Client: What chemical problem does this site pose for a nanobody?

Consultant: The target is a winged helix-turn-helix transcriptional regulator from Pseudomonadota. The site spans helices and a loop, mixing nonpolar side chains with charged ones and exposed backbone. A binder has to cover the oily parts without leaving polar groups buried and unpaired. Every structure here is a model, and every gain, loss or lack of change is a computational estimate rather than a measurement.

Client: The target sequence is: MNLKEGSLDQTFIALADPTRRAILARLNEGEARVTEIAEPFPISLNSVSKHIRLLERAELVKRERVGREHVLSLNPNGLDEVAAWIEETKSFWLTRFAALDALLKKKKAEGT

The starting nanobody is: EVQLVESGGGLVQAGGSLRLSCVASGIIIEDYLIAWYRQPPGNERDWVATIGQGKTKYADSVKGRFTVSRDNAKNTLYLQMNSLEPEDTATYYCWDFARNIWGQGTLVTVSS

Co-folded model of the target and the binder:
């Protein structure tokens, strides 16, 4: 499948896994090497690395070479598209509920 | 709102046992990754054990002596500590990886 990297779908897919969300939470505490990320997880280093690659493809995590080591950190803009979609959708829901509530109050007042 | 509260710490002689509890409120503990960490006096926090996704993992220093378990009905994580050694003296914390929530800690002191 040839989904565009960093697409909205790719971001939702990357976030739909508790291990990947836990990796992101660890990186909130600061940058880390793969071995440091993997230590507390009850899965293989190879499995953690596969999760990290999915997060990189979704542009949620970035990798930098520092000397001979690779250091992983959060991409600061990686959640922008998902956050915008969620907020827009939630705002639309709240507007629809407020409009319905106003209509019901108007109908009650007119029936008085 | 969301809290993890550890309890069950205390003074115990070497060779003894303690069971620590981590009670969650404001969230429902599920099959997510939850861990025990410990901070020995004057030292950094060390990972102890993880439970989640049907698996458990232990640090080498506690393997065979400590058992982590979960009671979903009580929304509680347990750490059963057997054959305690003076080197196990520390403040013990539980941590929810995905939500990045720490408890306040409970002190365990193991005397020789």
């Amino acid at each position: 499948m040839n989904l565009k990297e960093g697409s909205l779908d790719q971001t939702f897919i990357a976030l739909a896994d508790p291990t990947r969300r836990a990796i992101l939470a660890r990186l909130n505490e600061g940058e880390a090497r793969v071995t440091e990320i993997a230590e507390p997880f009850p899965i293989s280093l190879n499995s953690v690395s596969k999760h990290i690659r999915l997060l990189e493809r979704a542009e949620l995590v970035k990798r930098e070479r520092v000397g001979r080591e690779h250091v992983l950190s959060l991409n600061p803009n990686g959640l922008d598209e998902v956050a915008a979609w969620i907020e827009e959708t939630k705002s639309f829901w709240l507007t629809r509920f407020a409009a319905l509530d106003a209509l019901l109050k108007k109908k009650k007042a007119e029936g008085t | 709102e969301v809290q993890l509260v550890e309890s069950g710490g205390g003074l115990v002689q070497a060779g003894g046992s303690l069971r620590l509890s981590c009670v969650a409120s404001g969230i429902i503990i599920e099959d997510y990754l939850i861990a025990w960490y410990r901070q020995p006096p004057g030292n950094e926090r060390d990972w102890v054990a993880t439970i989640g996704q049907g698996k458990t993992k232990y640090a080498d220093s506690v393997k065979g002596r400590f058992t982590v378990s979960r009671d979903n009905a009580k929304n509680t994580l347990y750490l059963q500590m057997n054959s305690l050694e003076p080197e196990d003296t520390a403040t013990y914390y539980c941590w929810d990886f995905a939500r990045n929530i720490w408890g306040q800690g409970t002190l365990v002191t193991v005397s020789s």

How do they meet?

Consultant: I number each chain sequentially, without an antibody numbering scheme. The binder gathers around the target's P40, F41 and P42 loop. Binder L33, W47, K55 and K57 lie against this stretch or the adjacent E39, while T50 and K57 hydrogen bond to the target's backbone. Binder F97 bridges the loop and the target's helical A22. Each candidate is compared with the reference, the best design so far.

Client: What does G to W at position 52, in CDR2, do?

Consultant: It ranks better and becomes the reference. Glycine has no lasting contact, whereas tryptophan lies against target P18, A22, F41 and P42, so its broad ring probably helps by covering nonpolar surface across helix and loop. The pose also shifts: binder L33 trades target P42 for P40, and framework Y37 gains a hydrogen bond to target E39.

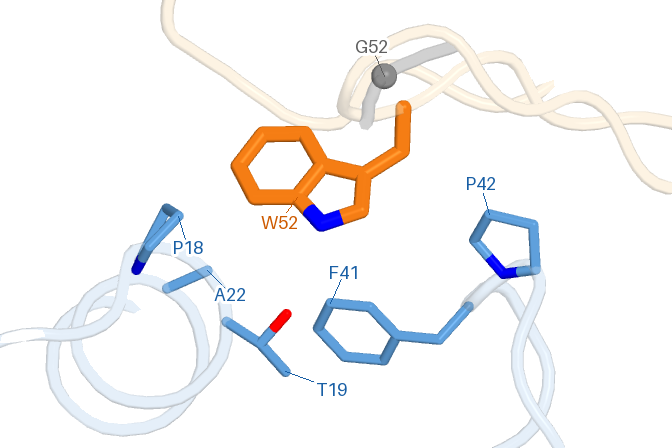
G to W at position 52, with the old side chain gray, the new one orange, and target P18, T19, A22, F41 and P42 blue. In every panel, a dashed line is a polar contact in that particular model; only those that persist from model to model count as bonds in the text.

Client: And K to S at position 57, also in CDR2?

Consultant: That is predicted to be neutral, so K57 stays. Serine still touches target P42 but loses lysine's hydrogen bond to the F41 backbone, while binder W52 gains one to target T19. Either these offset each other or neither matters much.

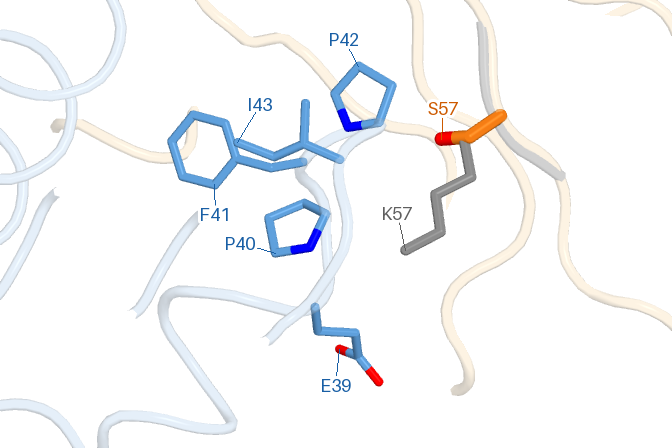
K to S at position 57, beside target E39 through I43.

Client: How about A to Q at position 98, in CDR3?

Consultant: A large predicted gain, and this candidate is the new reference. Alanine touches target A25, and glutamine reaches A22 too. Binder F97 also picks up target I23, and W52 hydrogen bonds to target T19. The longer side chain may help seat the binder along the helix.

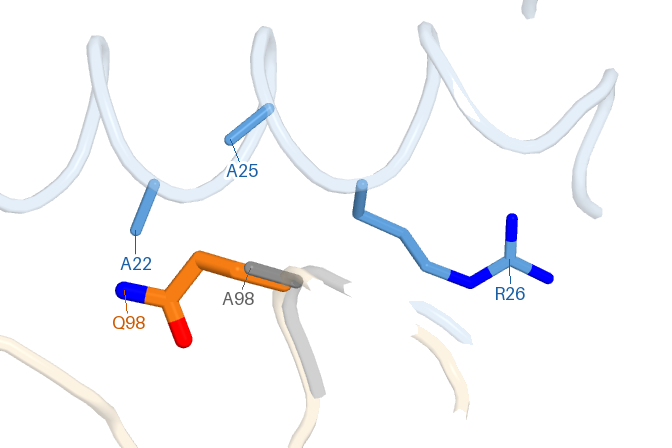
A to Q at position 98, near target A22, A25 and R26.

Client: What happens with W to F at position 52?

Consultant: Predicted affinity decreases. Phenylalanine keeps target F41 and P42 but loses P18, A22 and the hydrogen bond to T19, and binder F97 lets go of target I23. The smaller ring seems unable to span loop and helix, and it lacks tryptophan's NH donor.

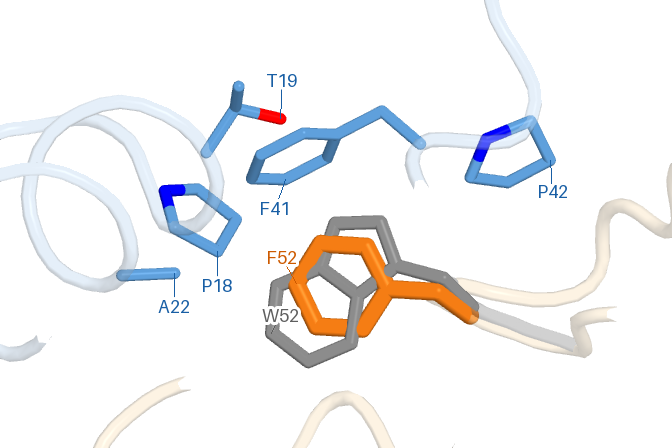
W to F at position 52, with target P18, T19, A22, F41 and P42.

Client: L to R at position 33, in CDR1?

Consultant: It ranks far worse. Leucine rests on target P40 and F41, but with arginine the binder has no reliably predicted placement. I can only infer that a long, charged side chain suits this nonpolar patch poorly.

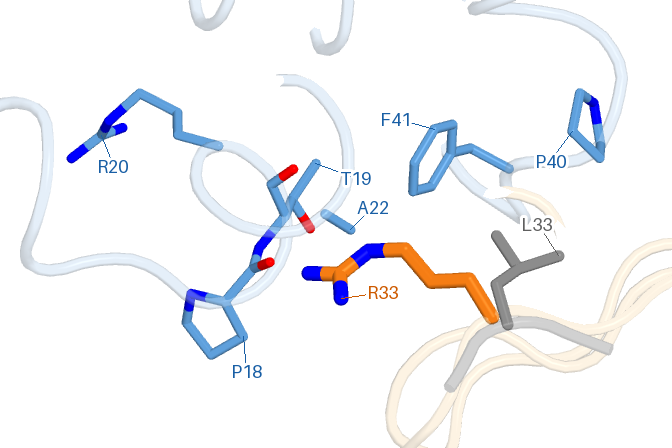
L to R at position 33, overlaid on the earlier pose, near target P18, A22, P40 and F41.

Client: Suppose we combine W to Y at position 52 with Q to R at position 53.

Consultant: The pair gives a predicted loss. Tyrosine keeps only target F41 and P42, while arginine touches target P18 just as glutamine does. The resemblance to phenylalanine points toward the smaller ring, though the two swaps are not separated.

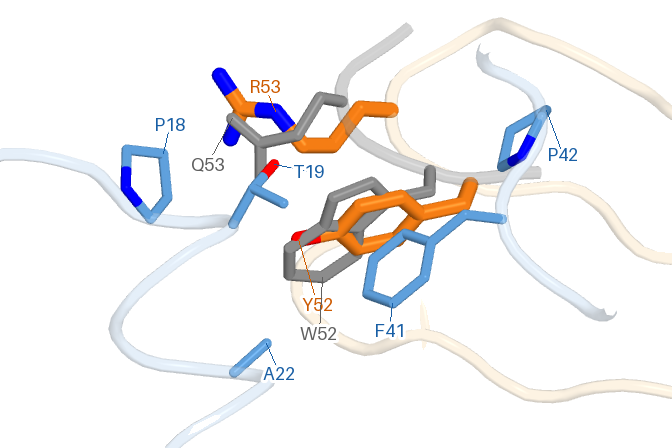
W to Y at position 52 and Q to R at position 53, with target P18, T19, A22, F41 and P42.

Client: What about N to G at position 100, in CDR3?

Consultant: This candidate ranks worse. Asparagine lies against target R26 and E29, whereas glycine only grazes E29. Binder Y37, W95 and F97 also lose their contacts with target E39, P40 and I23, respectively. A small polar side chain beside these charges may steady the wider interface.

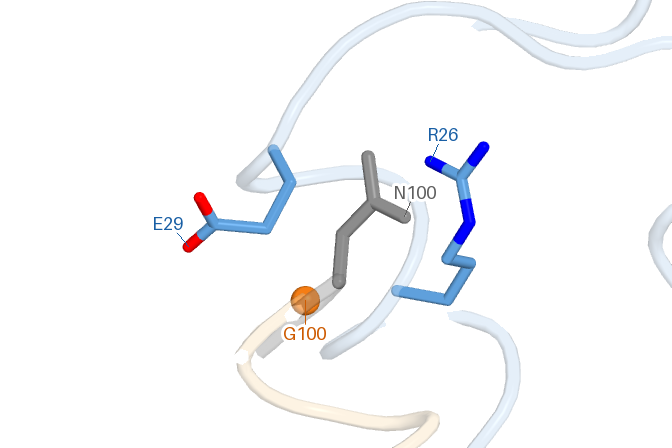
N to G at position 100, facing target R26 and E29.

Client: And Q to G at position 98 together with N to K at position 100?

Consultant: Together they are predicted to be deleterious. Glycine merely brushes the target helix where glutamine sits on A22 and A25. Lysine still contacts target R26 and E29, but brings positive charge close to that arginine. Lost packing, repulsion or both could be responsible.

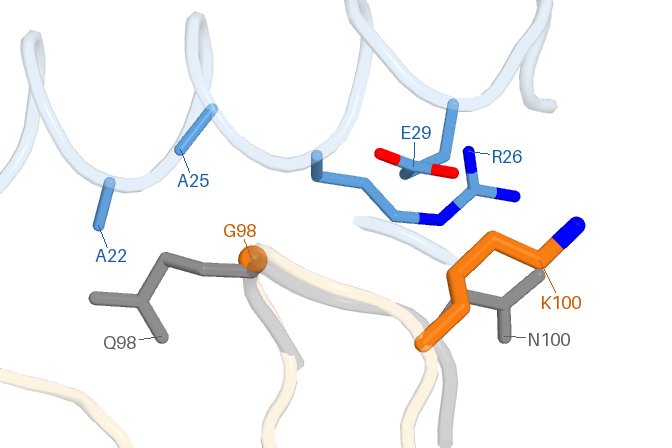
Q to G at position 98 and N to K at position 100, along target A22, A25, R26 and E29.

Client: How does Q to F at position 98 fare?

Consultant: Predicted affinity decreases sharply. Phenylalanine touches the same target residues, A22 and A25, although binder W52 loses its hydrogen bond to target T19. A rigid ring may fit less well than flexible, polar glutamine, but the contacts hardly explain so large a drop.

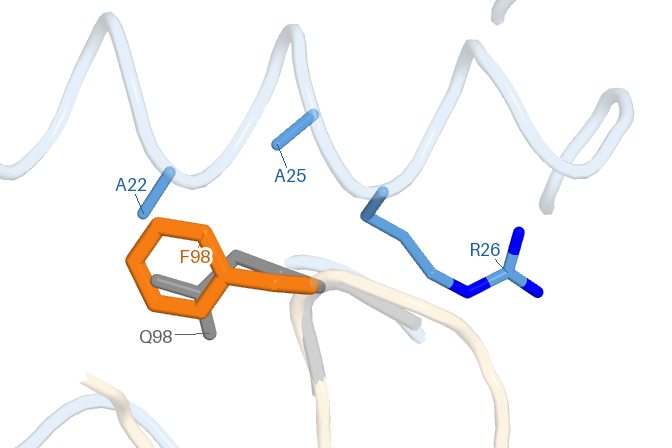
Q to F at position 98, near target A22, A25 and R26.

Client: Take K to N at position 55, in CDR2, with R to F at position 99, in CDR3.

Consultant: That is a large predicted loss. Asparagine preserves the contact with target P42, while phenylalanine loses arginine's faint touch on target E29. Binder F97 also comes away from target I23 and I37, and N100 from target R26. CDR3 appears unsettled, but neither swap can be singled out.

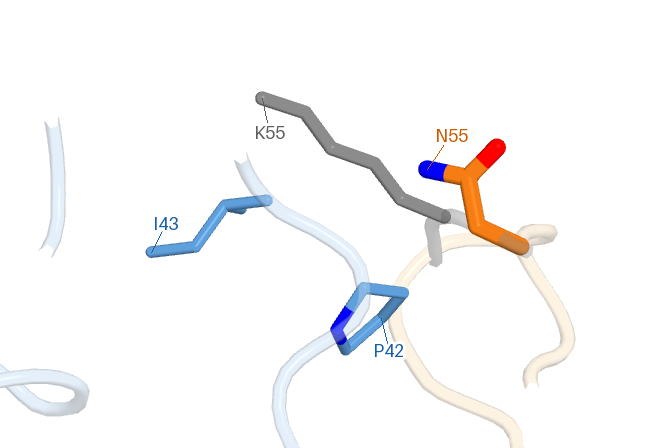
K to N at position 55, beside target P42 and I43.

Client: W to F at position 95, in CDR3?

Consultant: It ranks much worse. Tryptophan sits on target P40, but phenylalanine meets target A25 instead, in a shifted pose. Binder W102 gains contact with target E29, while L33 leaves target P40, and Y37 and W52 lose their hydrogen bonds. The larger ring probably helps hold the binder's orientation.

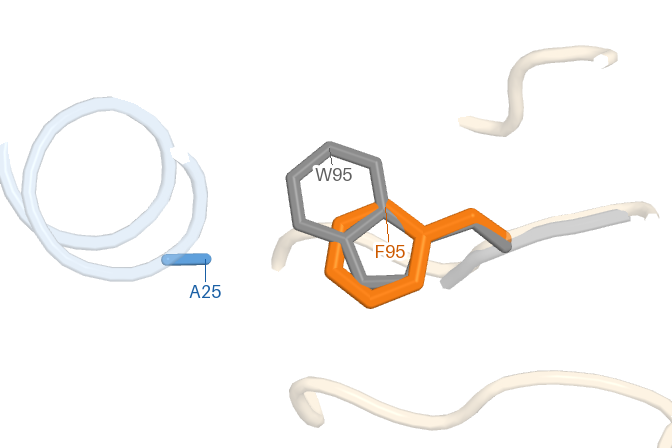
W to F at position 95, with the old binder overlaid on the new pose, near target A25.

Client: What follows from F to S at position 97?

Consultant: A steep decrease in predicted affinity. Phenylalanine nestles among target A22, I23, R26, I37, P40 and F41, and serine retains only A22. The pose moves, and new hydrogen bonds from binder K57 to the target's A38 and E39 backbone do not compensate. Serine presumably leaves a largely hydrophobic pocket unfilled.

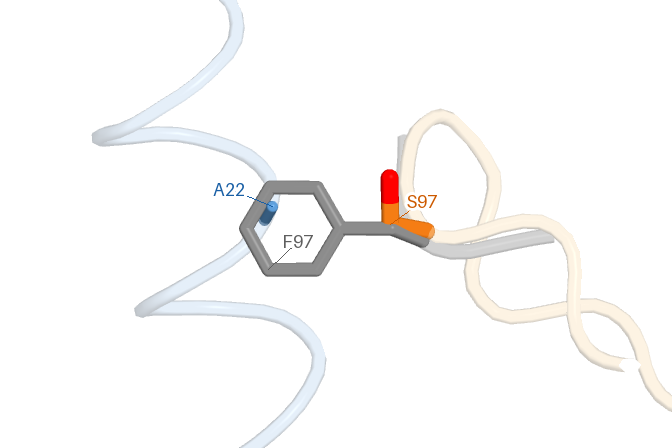
F to S at position 97, with the old binder overlaid on the new pose, near target A22.

Client: And I to P at position 28, in CDR1, plus R to K at position 99?

Consultant: The pair is predicted to be beneficial, and both swaps enter the reference. Neither residue at binder position 28 has a stable target contact, and lysine skims target E29 just as arginine does. Proline might stiffen CDR1, but the contacts do not explain the gain or show which swap supplies it.

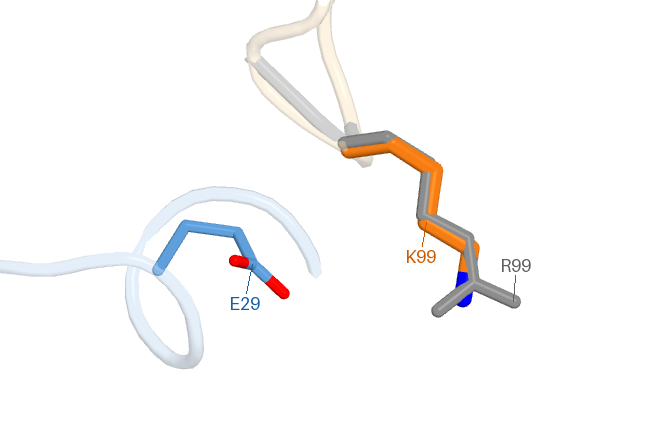
R to K at position 99, beside target E29.

Client: What about T to Q at position 50, in CDR2?

Consultant: It is predicted to be strongly deleterious. Glutamine keeps both the packing on target P40 and the hydrogen bond to its backbone. However, binder W47 loses target E39 and P40, and Y37 loses its bond to E39. The longer side chain may push the framework away from the loop.

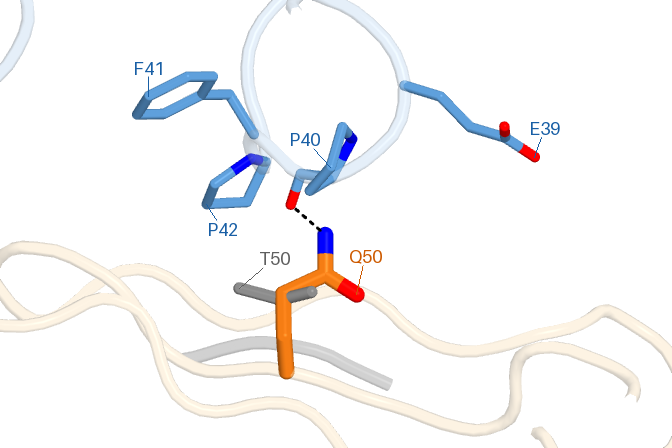
T to Q at position 50, with target E39 through P42.

Client: F to R at position 97?

Consultant: Predicted affinity decreases greatly. Of phenylalanine's partners, arginine keeps only target R26, a like charge. Binder W52 also loses target A22 and F41. As with serine, the pocket loses its nonpolar filling, and repulsion probably adds to the cost.

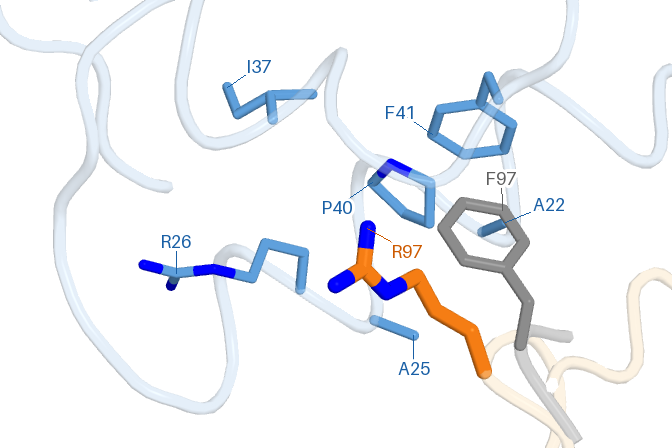
F to R at position 97, with the old binder overlaid on the new pose, among target A22, R26, I37, P40 and F41.

Client: How does L to M at position 33 compare?

Consultant: It ranks about the same, and L33 stays. Methionine covers target P40 and F41 as leucine does. Set beside the arginine result, this suggests that nonpolar character matters more here than exact shape.

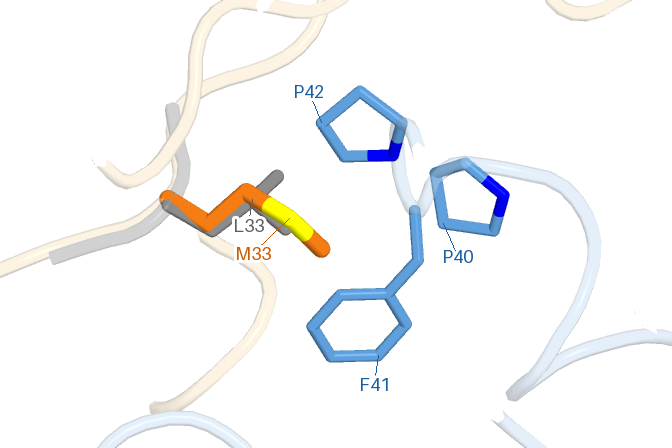
L to M at position 33, against target P40, F41 and P42.

Client: Consider A to G at position 35, in CDR1, with T to P at position 50.

Consultant: This candidate ranks far worse. Glycine gives up alanine's light touch on target P40. Proline contacts target P40 and P42 but cannot donate threonine's hydrogen bond. Binder W47 loses P40, Y37 loses its bond to target E39, and binder D46 sits near that same negative charge. The fit around the loop seems disturbed, by either swap or both.

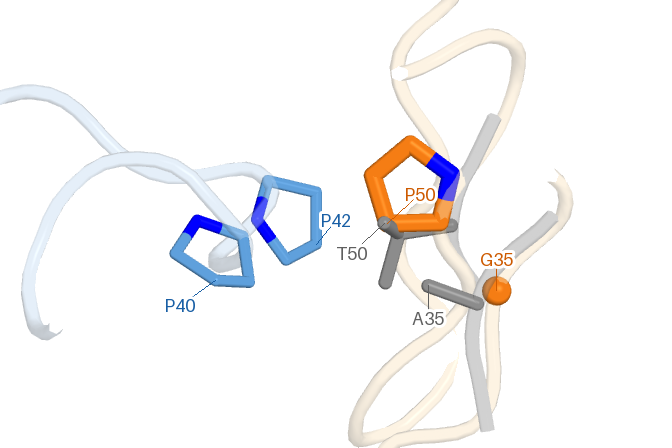
T to P at position 50 and A to G at position 35, near target P40 and P42.

Client: What does Q to A at position 98 do?

Consultant: It brings a large predicted loss. Alanine makes a backbone-to-backbone hydrogen bond with target R26, but glutamine's packing on A22 and A25 disappears, as does the bond from binder W52 to target T19. This reverses the earlier swap and supports glutamine's value.

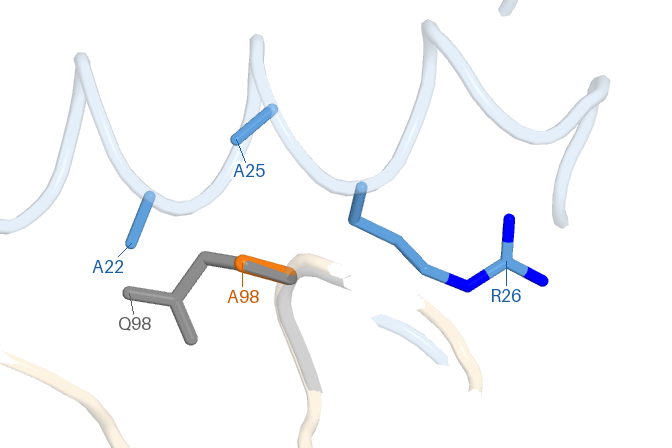
Q to A at position 98, near target A22, A25 and R26.

Client: And L to D at position 33 with K to S at position 57?

Consultant: Predicted affinity decreases substantially. Aspartate loses leucine's hold on target P40 and F41, and serine only grazes P40 and P42, where lysine rests on P42. The pose shifts, and binder W52 loses target P18 and T19. Since the serine swap is neutral in an earlier reference, charge at position 33 is the likelier cause.

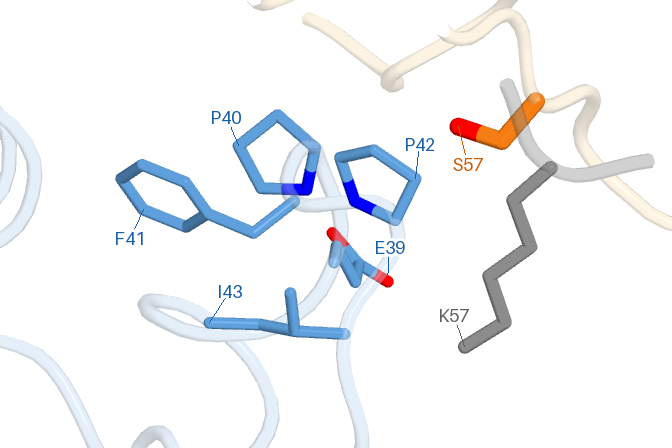
K to S at position 57, beside target E39 through I43.

Client: Which design comes out best overall?

Consultant: The one carrying I to P at position 28, G to W at position 52, A to Q at position 98 and R to K at position 99. It ranks far better than the start and has a confidently modelled interface, though real binding remains unknown.

Its sequence is: EVQLVESGGGLVQAGGSLRLSCVASGIPIEDYLIAWYRQPPGNERDWVATIWQGKTKYADSVKGRFTVSRDNAKNTLYLQMNSLEPEDTATYYCWDFQKNIWGQGTLVTVSS

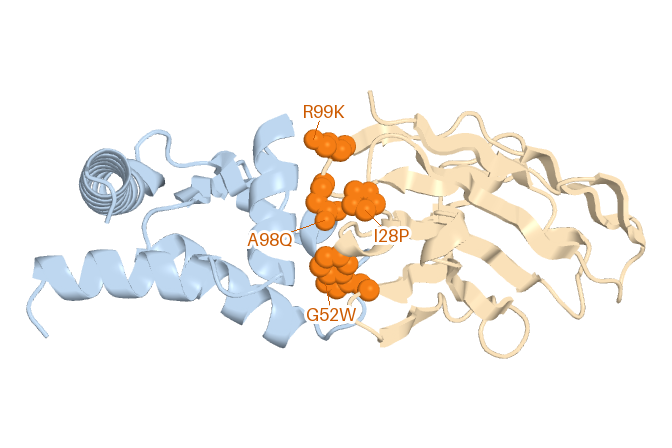
The whole final complex, with the target pale blue, the binder pale orange, and side chains that differ from the start as orange spheres.

Client: So what does this target want from a binder?

Consultant: The predictions favor a nonpolar grip on the target's P40 to P42 loop and the helix beside it. Binder F97 fills the pocket between them, W52 spans both and hydrogen bonds to target T19, and W95 rests on target P40. Binder position 33 suits leucine or methionine. Compact T50 bonds to the target's P40 backbone, apparently leaving room for framework W47 and Y37 to reach target E39.

Along the helix, the predictions favor uncharged polar side chains: binder Q98 over target A22 and A25, and N100 beside target R26 and E29. Binder position 57 appears more forgiving, and P28 and K99 are supported only as a pair.

They disfavor charge at binder positions 33 and 97, smaller rings at 52 and 95, glutamine at 50, alanine or phenylalanine at 98, and glycine at 100. An extra hydrogen bond at the edge is not expected to make up for lost packing at the center.